# Varying a nanobody against chorismate mutase

The target, chorismate mutase from Actinomycetes: MPSVRAVRGATTVAEDTPRHIAAATRALVAELLVRNGLEREAVISLLFTCSPDLTSDTPALALREEGWEVPALCAADTAWAGAPGRTVRVLAHVTSFGPLAPVYLGDSAPTRPAQSPA

The starting binder, a nanobody (VHH): QVQLVESGGGLVQAGGSLRLSCAASGSTSRVYSMGWYRQAPGKQRELVAAINSRGGTLYGDFVKGRFTISRGNAKNTVYLQMNSLSVEDTAVYYCAAFELGSNLELIEYWGQGTQVTVSS

Structure prediction before any mutation:
Amino acid sequence: MPSVRAVRGATTVAEDTPRHIAAATRALVAELLVRNGLEREAVISLLFTCSPDLTSDTPALALREEGWEVPALCAADTAWAGAPGRTVRVLAHVTSFGPLAPVYLGDSAPTRPAQSPA
Amino acid sequence: QVQLVESGGGLVQAGGSLRLSCAASGSTSRVYSMGWYRQAPGKQRELVAAINSRGGTLYGDFVKGRFTISRGNAKNTVYLQMNSLSVEDTAVYYCAAFELGSNLELIEYWGQGTQVTVSS
Repeated sequence: MPSVRAVRGATTVAEDTPRHIAAATRALVAELLVRNGLEREAVISLLFTCSPDLTSDTPALALREEGWEVPALCAADTAWAGAPGRTVRVLAHVTSFGPLAPVYLGDSAPTRPAQSPA
Repeated sequence: QVQLVESGGGLVQAGGSLRLSCAASGSTSRVYSMGWYRQAPGKQRELVAAINSRGGTLYGDFVKGRFTISRGNAKNTVYLQMNSLSVEDTAVYYCAAFELGSNLELIEYWGQGTQVTVSS
């Protein structure tokens, strides 16, 4: 039996425009699924965050254009001195038969030194 | 360790078809997803199609039903059937495979790429 698991991902966005946010969001979700061997039907919910410099659109709308009916929310990232800009992050709750690995596209991997992987 | 070898690339006329193959060898028992990516000059690498160990498939937006990914009998080979090709499909096509390492890190394997050129 598969179980409910959470998995994280992030990507960078080239510019603060609806088109770039939507394209980056769709790519991030697709890669999260492909690289973890998941189908769209495995996704229970998506929570997105955006860095404060991304203001032109919300990631959740990008998925709606593709006919996704998965519950999704978008929140703002906490602003702090070391926070990278132009970043979309996701926390996905999915059904999965096994453990999952996070997916980081562009220069979106966590930047704090000596952090444990995963 | 997994090695991936692509084949089937070449020159094809617009509107034509081409079939790509990717053979995986080595320690493939932990590979749970394989797929095809492409990269055209001046563009970023993008997902074309993927298939997981349960047979689930996922396609890039631009595919629009034109391409089909499938897996061979032994599950070590994936195929990409490409129909209704246009000049915009010209790119190097890379096979990729994914597994989860012992520390729960994602391990990626990539082929050397095969050129697909669509002429008008």

The target site centres on a helix running through Arg26, Glu31, Val34 and Arg35, the following loop at Gly37 to Glu39, and a stretch from Phe97 to Val103. The nanobody meets it with its framework and its three binding loops, CDR1 to CDR3. Numbering is sequential along each chain and follows no antibody scheme.

All structures and effects here are computed predictions, untested by experiment. Each change is made to the working design, the best nanobody so far, and judged against it.

## 1. Leucine 106 to isoleucine

Problem: What happens when this CDR3 leucine becomes its isomer?

Solution: The design ranks far worse. Leu106 rests against target Arg35, whereas the isoleucine version cannot be placed reliably. Isoleucine branches at the beta carbon, next to the backbone, which may crowd the site or distort the loop. Leucine stays.

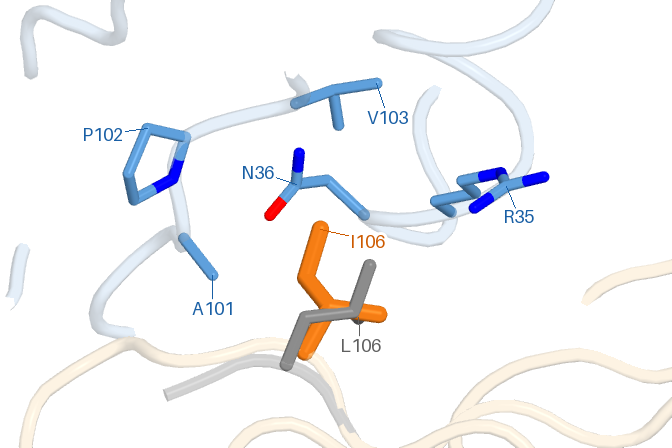
Leucine 106 (gray) to isoleucine (orange), laid onto the earlier pose, with target Arg35, Asn36 and Ala101 to Val103 in blue. Throughout, dashed lines are the polar contacts of just the one model drawn; the discussion ignores those that don't recur across predictions.

## 2. Glutamate 105 to valine

Problem: How does a hydrophobic valine fare in place of this CDR3 acid?

Solution: It is expected to hurt badly. Glu105 has no steady target partner, yet the variant lacks a dependable pose. The contacts do not explain this result, and glutamate is kept.

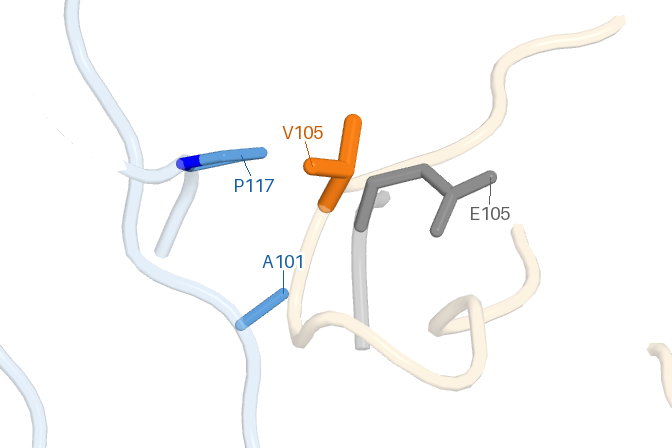
Glutamate 105 to valine, laid onto the earlier pose, with target Ala101 and Pro117.

## 3. Arginine 54 to tryptophan

Problem: What follows from trading this CDR2 charge for a large aromatic ring?

Solution: The change is predicted to impair binding severely, leaving the pose uncertain. Arg54 forms a salt bridge with target Glu39, hydrogen bonds to the Gly37 backbone and lies against Phe97. Tryptophan could offer packing but cannot pair charges with Glu39, a plausible reason for the drop.

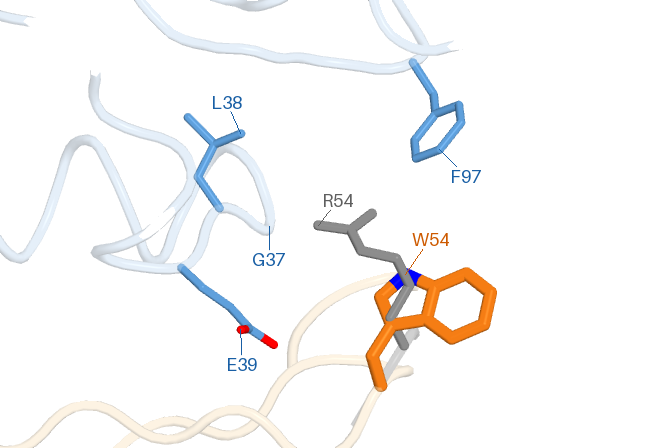
Arginine 54 to tryptophan, with target Gly37, Leu38, Glu39 and Phe97.

## 4. Glycine 56 to arginine

Problem: What does a long, positive side chain do at this CDR2 position?

Solution: The design ranks much worse. Gly56 only grazes target Glu39, and although arginine might pair with that acid, no convincing complex emerges. The loop may need glycine's small size or backbone freedom.

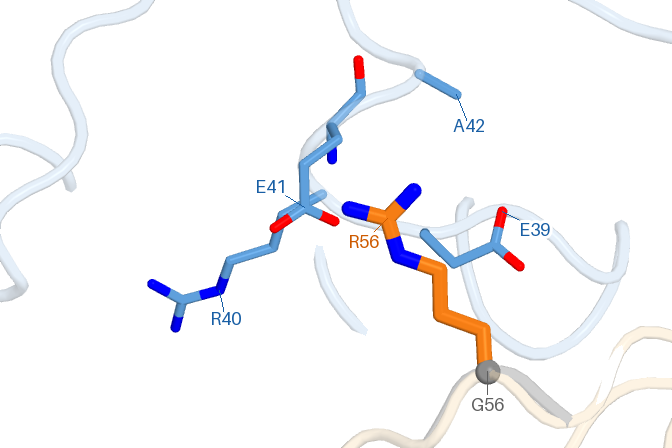
Glycine 56 to arginine, laid onto the earlier pose, with target Glu39 to Ala42.

## 5. Glutamate 105 to alanine

Problem: How does small, unbranched alanine compare with glutamate in CDR3?

Solution: It ranks far worse, with no reliable placement. Since Glu105 makes no lasting target contact, and both valine and alanine do poorly, branching alone is an unlikely cause. Glutamate may act indirectly, through loop shape or charge.

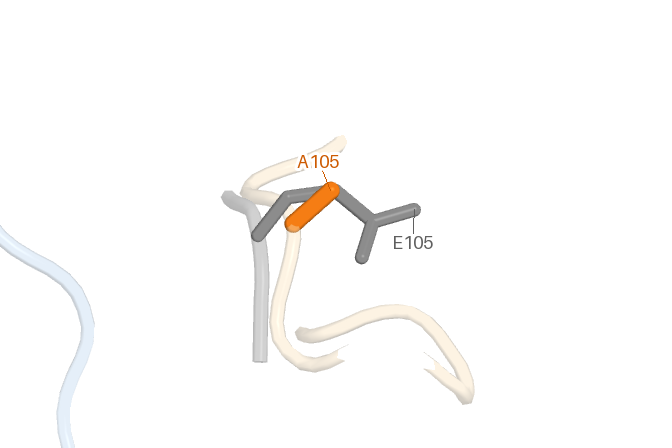
Glutamate 105 to alanine, laid onto the earlier pose, with no target residue near enough to draw.

## 6. Serine 33 to threonine

Problem: What is the effect of adding a methyl group to this CDR1 serine?

Solution: The addition is expected to hurt greatly. Ser33 hydrogen bonds to the backbone of target Val34. Threonine retains a hydroxyl, but the pose becomes uncertain, suggesting little spare room so near the target's main chain.

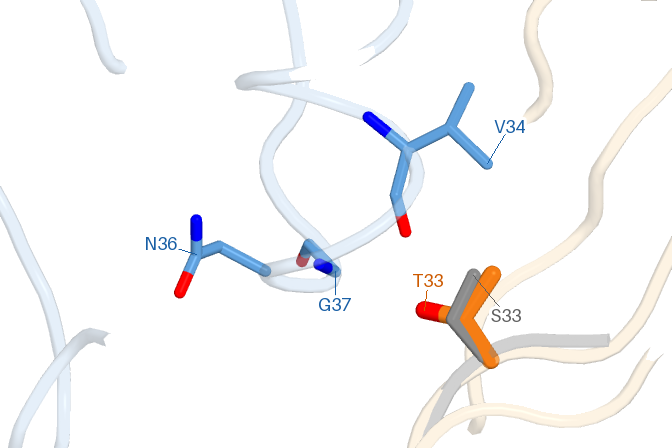
Serine 33 to threonine, laid onto the earlier pose, with target Val34, Asn36 and Gly37.

## 7. Leucine 58 to phenylalanine

Problem: How does a larger hydrophobic residue fare here in CDR2?

Solution: It is predicted to impair binding sharply. Leu58 nestles against target Leu33 and Val34, while phenylalanine yields no trustworthy pose. A rigid ring may fit this patch of helix poorly despite its similar chemistry. The starting nanobody remains the working design.

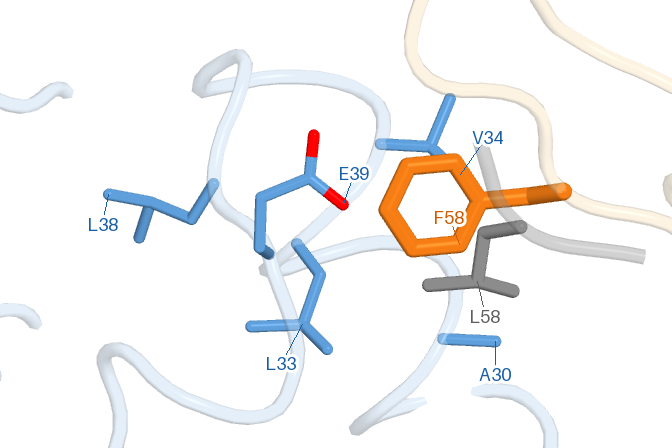
Leucine 58 to phenylalanine, with target Ala30, Leu33, Val34, Leu38 and Glu39.

## 8. Leucine 106 to histidine

Problem: What happens when a polar ring replaces this CDR3 leucine?

Solution: The design ranks better. Where leucine touches only target Arg35, His106 packs against Arg35, Ala101 and Val103 and hydrogen bonds to the backbones of Arg35, Ala101 and Pro102. Spanning the helix and the neighbouring stretch seems to outweigh a lost contact between binder Leu58 and target Val34. His106 enters the working design.

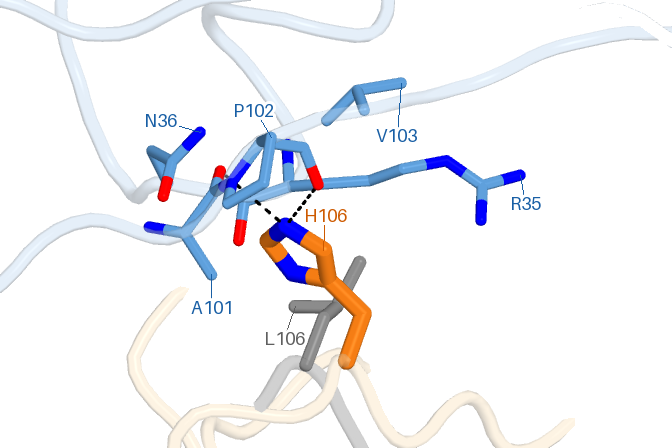
Leucine 106 to histidine, with target Arg35, Asn36 and Ala101 to Val103.

## 9. Histidine 106 to phenylalanine

Problem: How does a nonpolar ring compare at the same position?

Solution: It ranks about the same. Phe106 gives up histidine's hydrogen bonds but still packs against target Arg35, Ala101 and Val103, adding Asn36. Binder Tyr32 switches its backbone hydrogen bond from target Arg35 to Pro99 and leaves Gly37. The tie suggests that a flat ring's packing matters more than its polarity. Histidine stays.

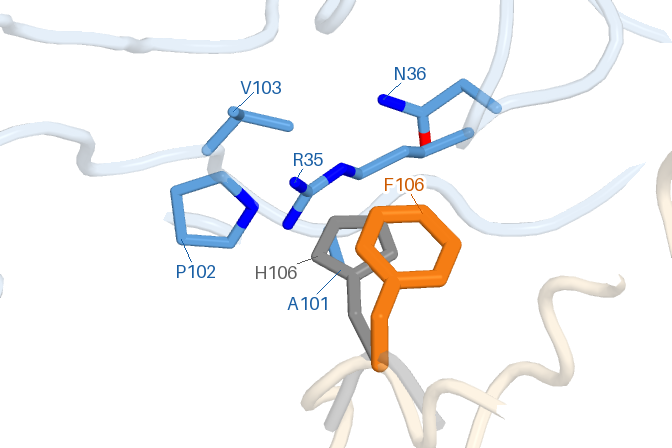
Histidine 106 to phenylalanine, with target Arg35, Asn36 and Ala101 to Val103.

## 10. Glutamate 108 to aspartate

Problem: What does shortening this CDR3 acid do?

Solution: The ranking is essentially unchanged. Both acids form a salt bridge with target Arg35, whose long, flexible side chain may absorb the difference in reach. The working design keeps glutamate.

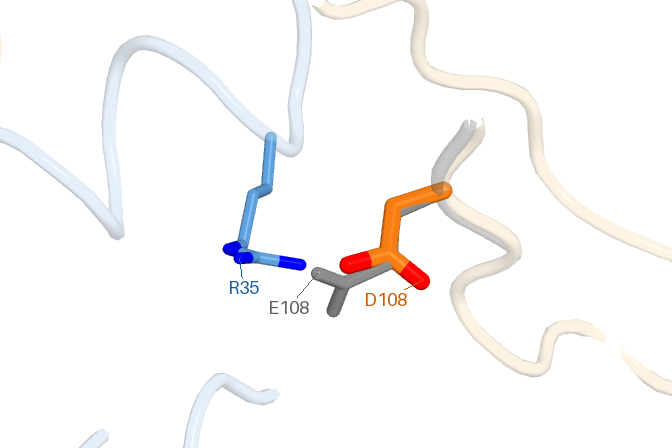
Glutamate 108 to aspartate, with target Arg35.

## 11. Histidine 106 to valine

Problem: How does compact valine fare in place of the CDR3 ring?

Solution: It is expected to hurt severely. Histidine's links to target Arg35 and Ala101 through Val103 give way to an uncertain pose. Valine is probably too short to span these segments, and it shares isoleucine's beta branch.

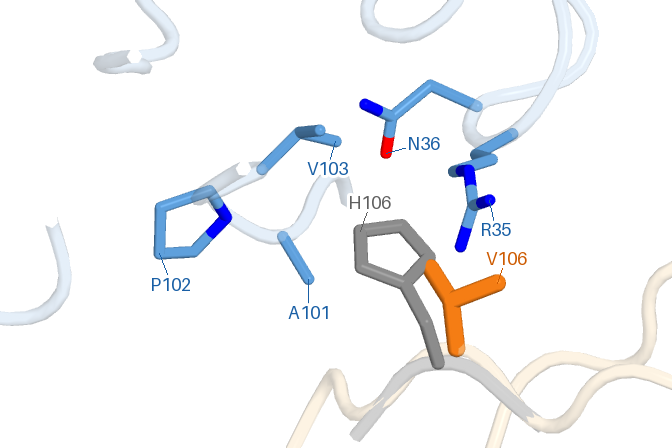
Histidine 106 to valine, laid onto the earlier pose, with target Arg35, Asn36 and Ala101 to Val103.

## 12. Asparagine 52 to lysine

Problem: What comes of replacing this CDR2 amide with a longer, positive side chain?

Solution: The design ranks far worse. Asn52 sits against target Gly37 and hydrogen bonds to its backbone and to Glu39. Lys52 lies along Gly37 to Glu39, bonds to the Leu38 backbone and forms a salt bridge with Glu39.

However, binder Arg54 loses its own bridge to Glu39, and binder Leu47 leaves target Val34. Lysine appears to disturb an existing network, at a cost that new contacts from binder Gly56, Leu58 and Asp61 do not repay. Asparagine stays.

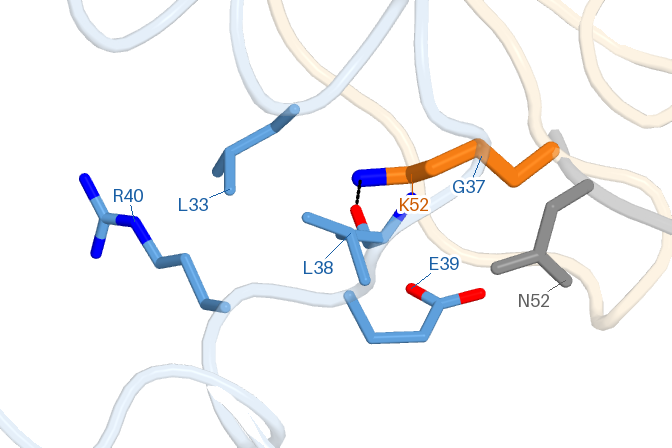
Asparagine 52 to lysine, with target Leu33 and Gly37 to Arg40.

## 13. Leucine 100 to valine

Problem: What is the effect of a smaller hydrophobic residue at this CDR3 position?

Solution: It is predicted to improve binding. In the working design, binder Leu100 touches only target Pro99, whereas valine meets both Pro99 and Ala101. Binder Tyr32 also moves its hydrogen bond from the target's Arg35 backbone to that of Pro99, and binder Asp61 stops packing against the like-charged target Glu66. The shorter side chain may let the loops settle together more snugly. Val100 is carried forward.

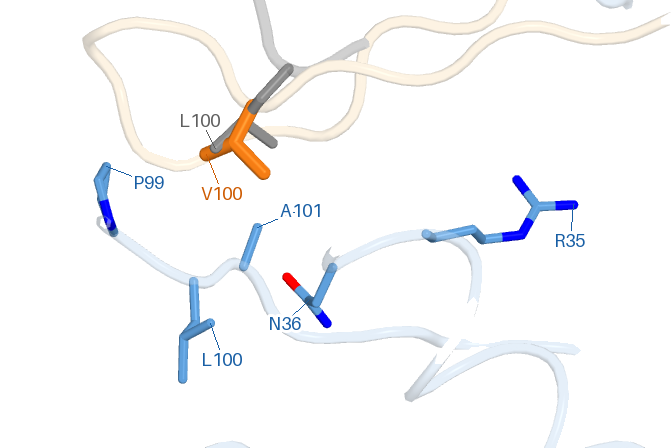
Binder leucine 100 to valine, with target Arg35, Asn36, Pro99, Leu100 and Ala101.

## 14. Histidine 106 to isoleucine

Problem: With Val100 in the nanobody, how does isoleucine fare at 106?

Solution: It ranks much worse. Histidine's contacts with target Arg35 and Ala101 through Val103 vanish, and isoleucine finds no steady partner. The pose shifts, and binder Tyr32 loses target Asn36, Gly37 and Pro99. This strengthens the inference that beta branching suits position 106 poorly.

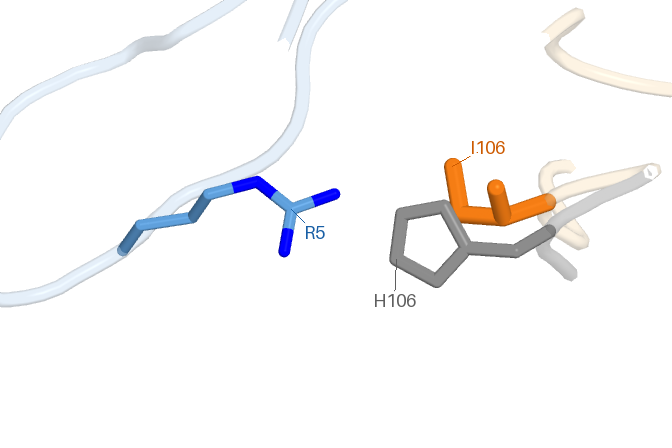
Histidine 106 to isoleucine, with the old binder laid onto the new pose and target Arg5 drawn.

## 15. Phenylalanine 98 to proline

Problem: What happens when proline replaces the aromatic residue near the start of CDR3?

Solution: The change is predicted to impair binding greatly. Phe98 covers target Val34 and Arg35, while the proline variant has no dependable placement. Proline removes the broad ring and restricts the backbone, and either could be responsible.

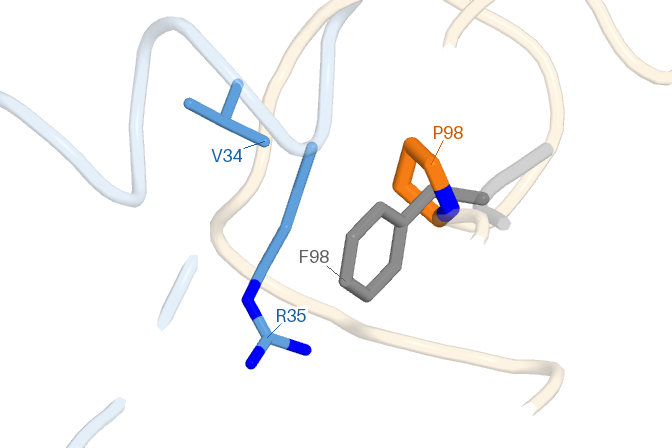
Phenylalanine 98 to proline, laid onto the earlier pose, with target Val34 and Arg35.

## 16. Tyrosine 32 to arginine

Problem: How does arginine compare with this CDR1 tyrosine?

Solution: It is expected to make little difference. Tyr32 leans on target Asn36 and Gly37 and hydrogen bonds to the Pro99 backbone. Arginine keeps the Asn36 and Pro99 contacts, and a new bond to the Asn36 backbone may offset the loss of Gly37. Tyrosine stays.

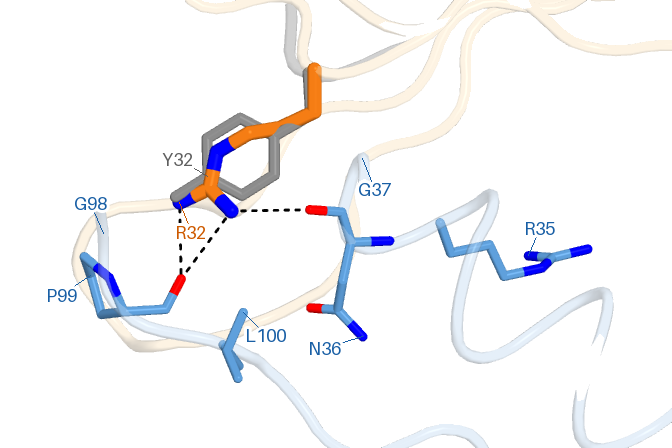
Tyrosine 32 to arginine, with target Arg35 to Gly37 and Gly98 to Leu100.

## What this target wants from a binder

The best design combines leucine 106 to histidine with leucine 100 to valine. It ranks far better than the start, and its interface is predicted with confidence.

Its sequence: QVQLVESGGGLVQAGGSLRLSCAASGSTSRVYSMGWYRQAPGKQRELVAAINSRGGTLYGDFVKGRFTISRGNAKNTVYLQMNSLSVEDTAVYYCAAFEVGSNLEHIEYWGQGTQVTVSS

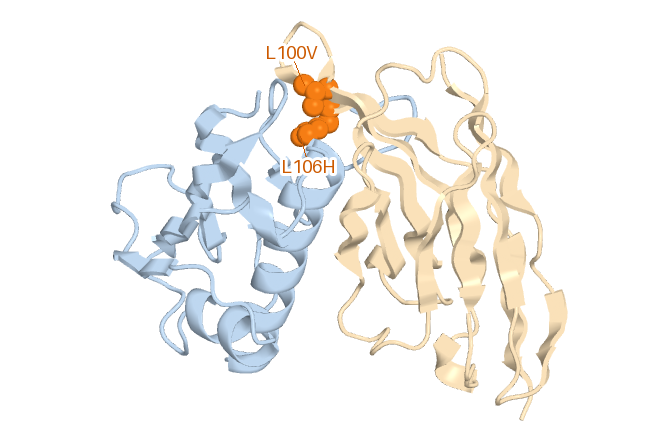
The final complex, with the target pale blue, the binder pale orange and the changed side chains, Val100 and His106, as orange spheres.

In CDR3, the predictions favor a flat ring at 106, histidine or phenylalanine, joining target Arg35 to Ala101 and Val103. They prefer compact valine at 100 against target Pro99 and Ala101, and retain Phe98 over target Val34 and Arg35. Either acid at 108 can pair with Arg35.

Along the target's Val34 to Glu39, they favor the binder's small Ser33, neutral Asn52 and positive Arg54, with tyrosine or arginine at 32. Aliphatic Leu58 finishes against target Ala30, Leu33 and Arg40. The modelled interface also includes binder Tyr37 with target Glu31, Leu47 and Ala50 with target Val34, and Asp61 with target Arg26, though these positions are not varied here.

The predictions disfavor beta branching at binder positions 106 and 33, the bulkier replacements tried at 52, 54, 56 and 58, and proline at 98. They also favor keeping Glu105, even though it has no steady contact with the target.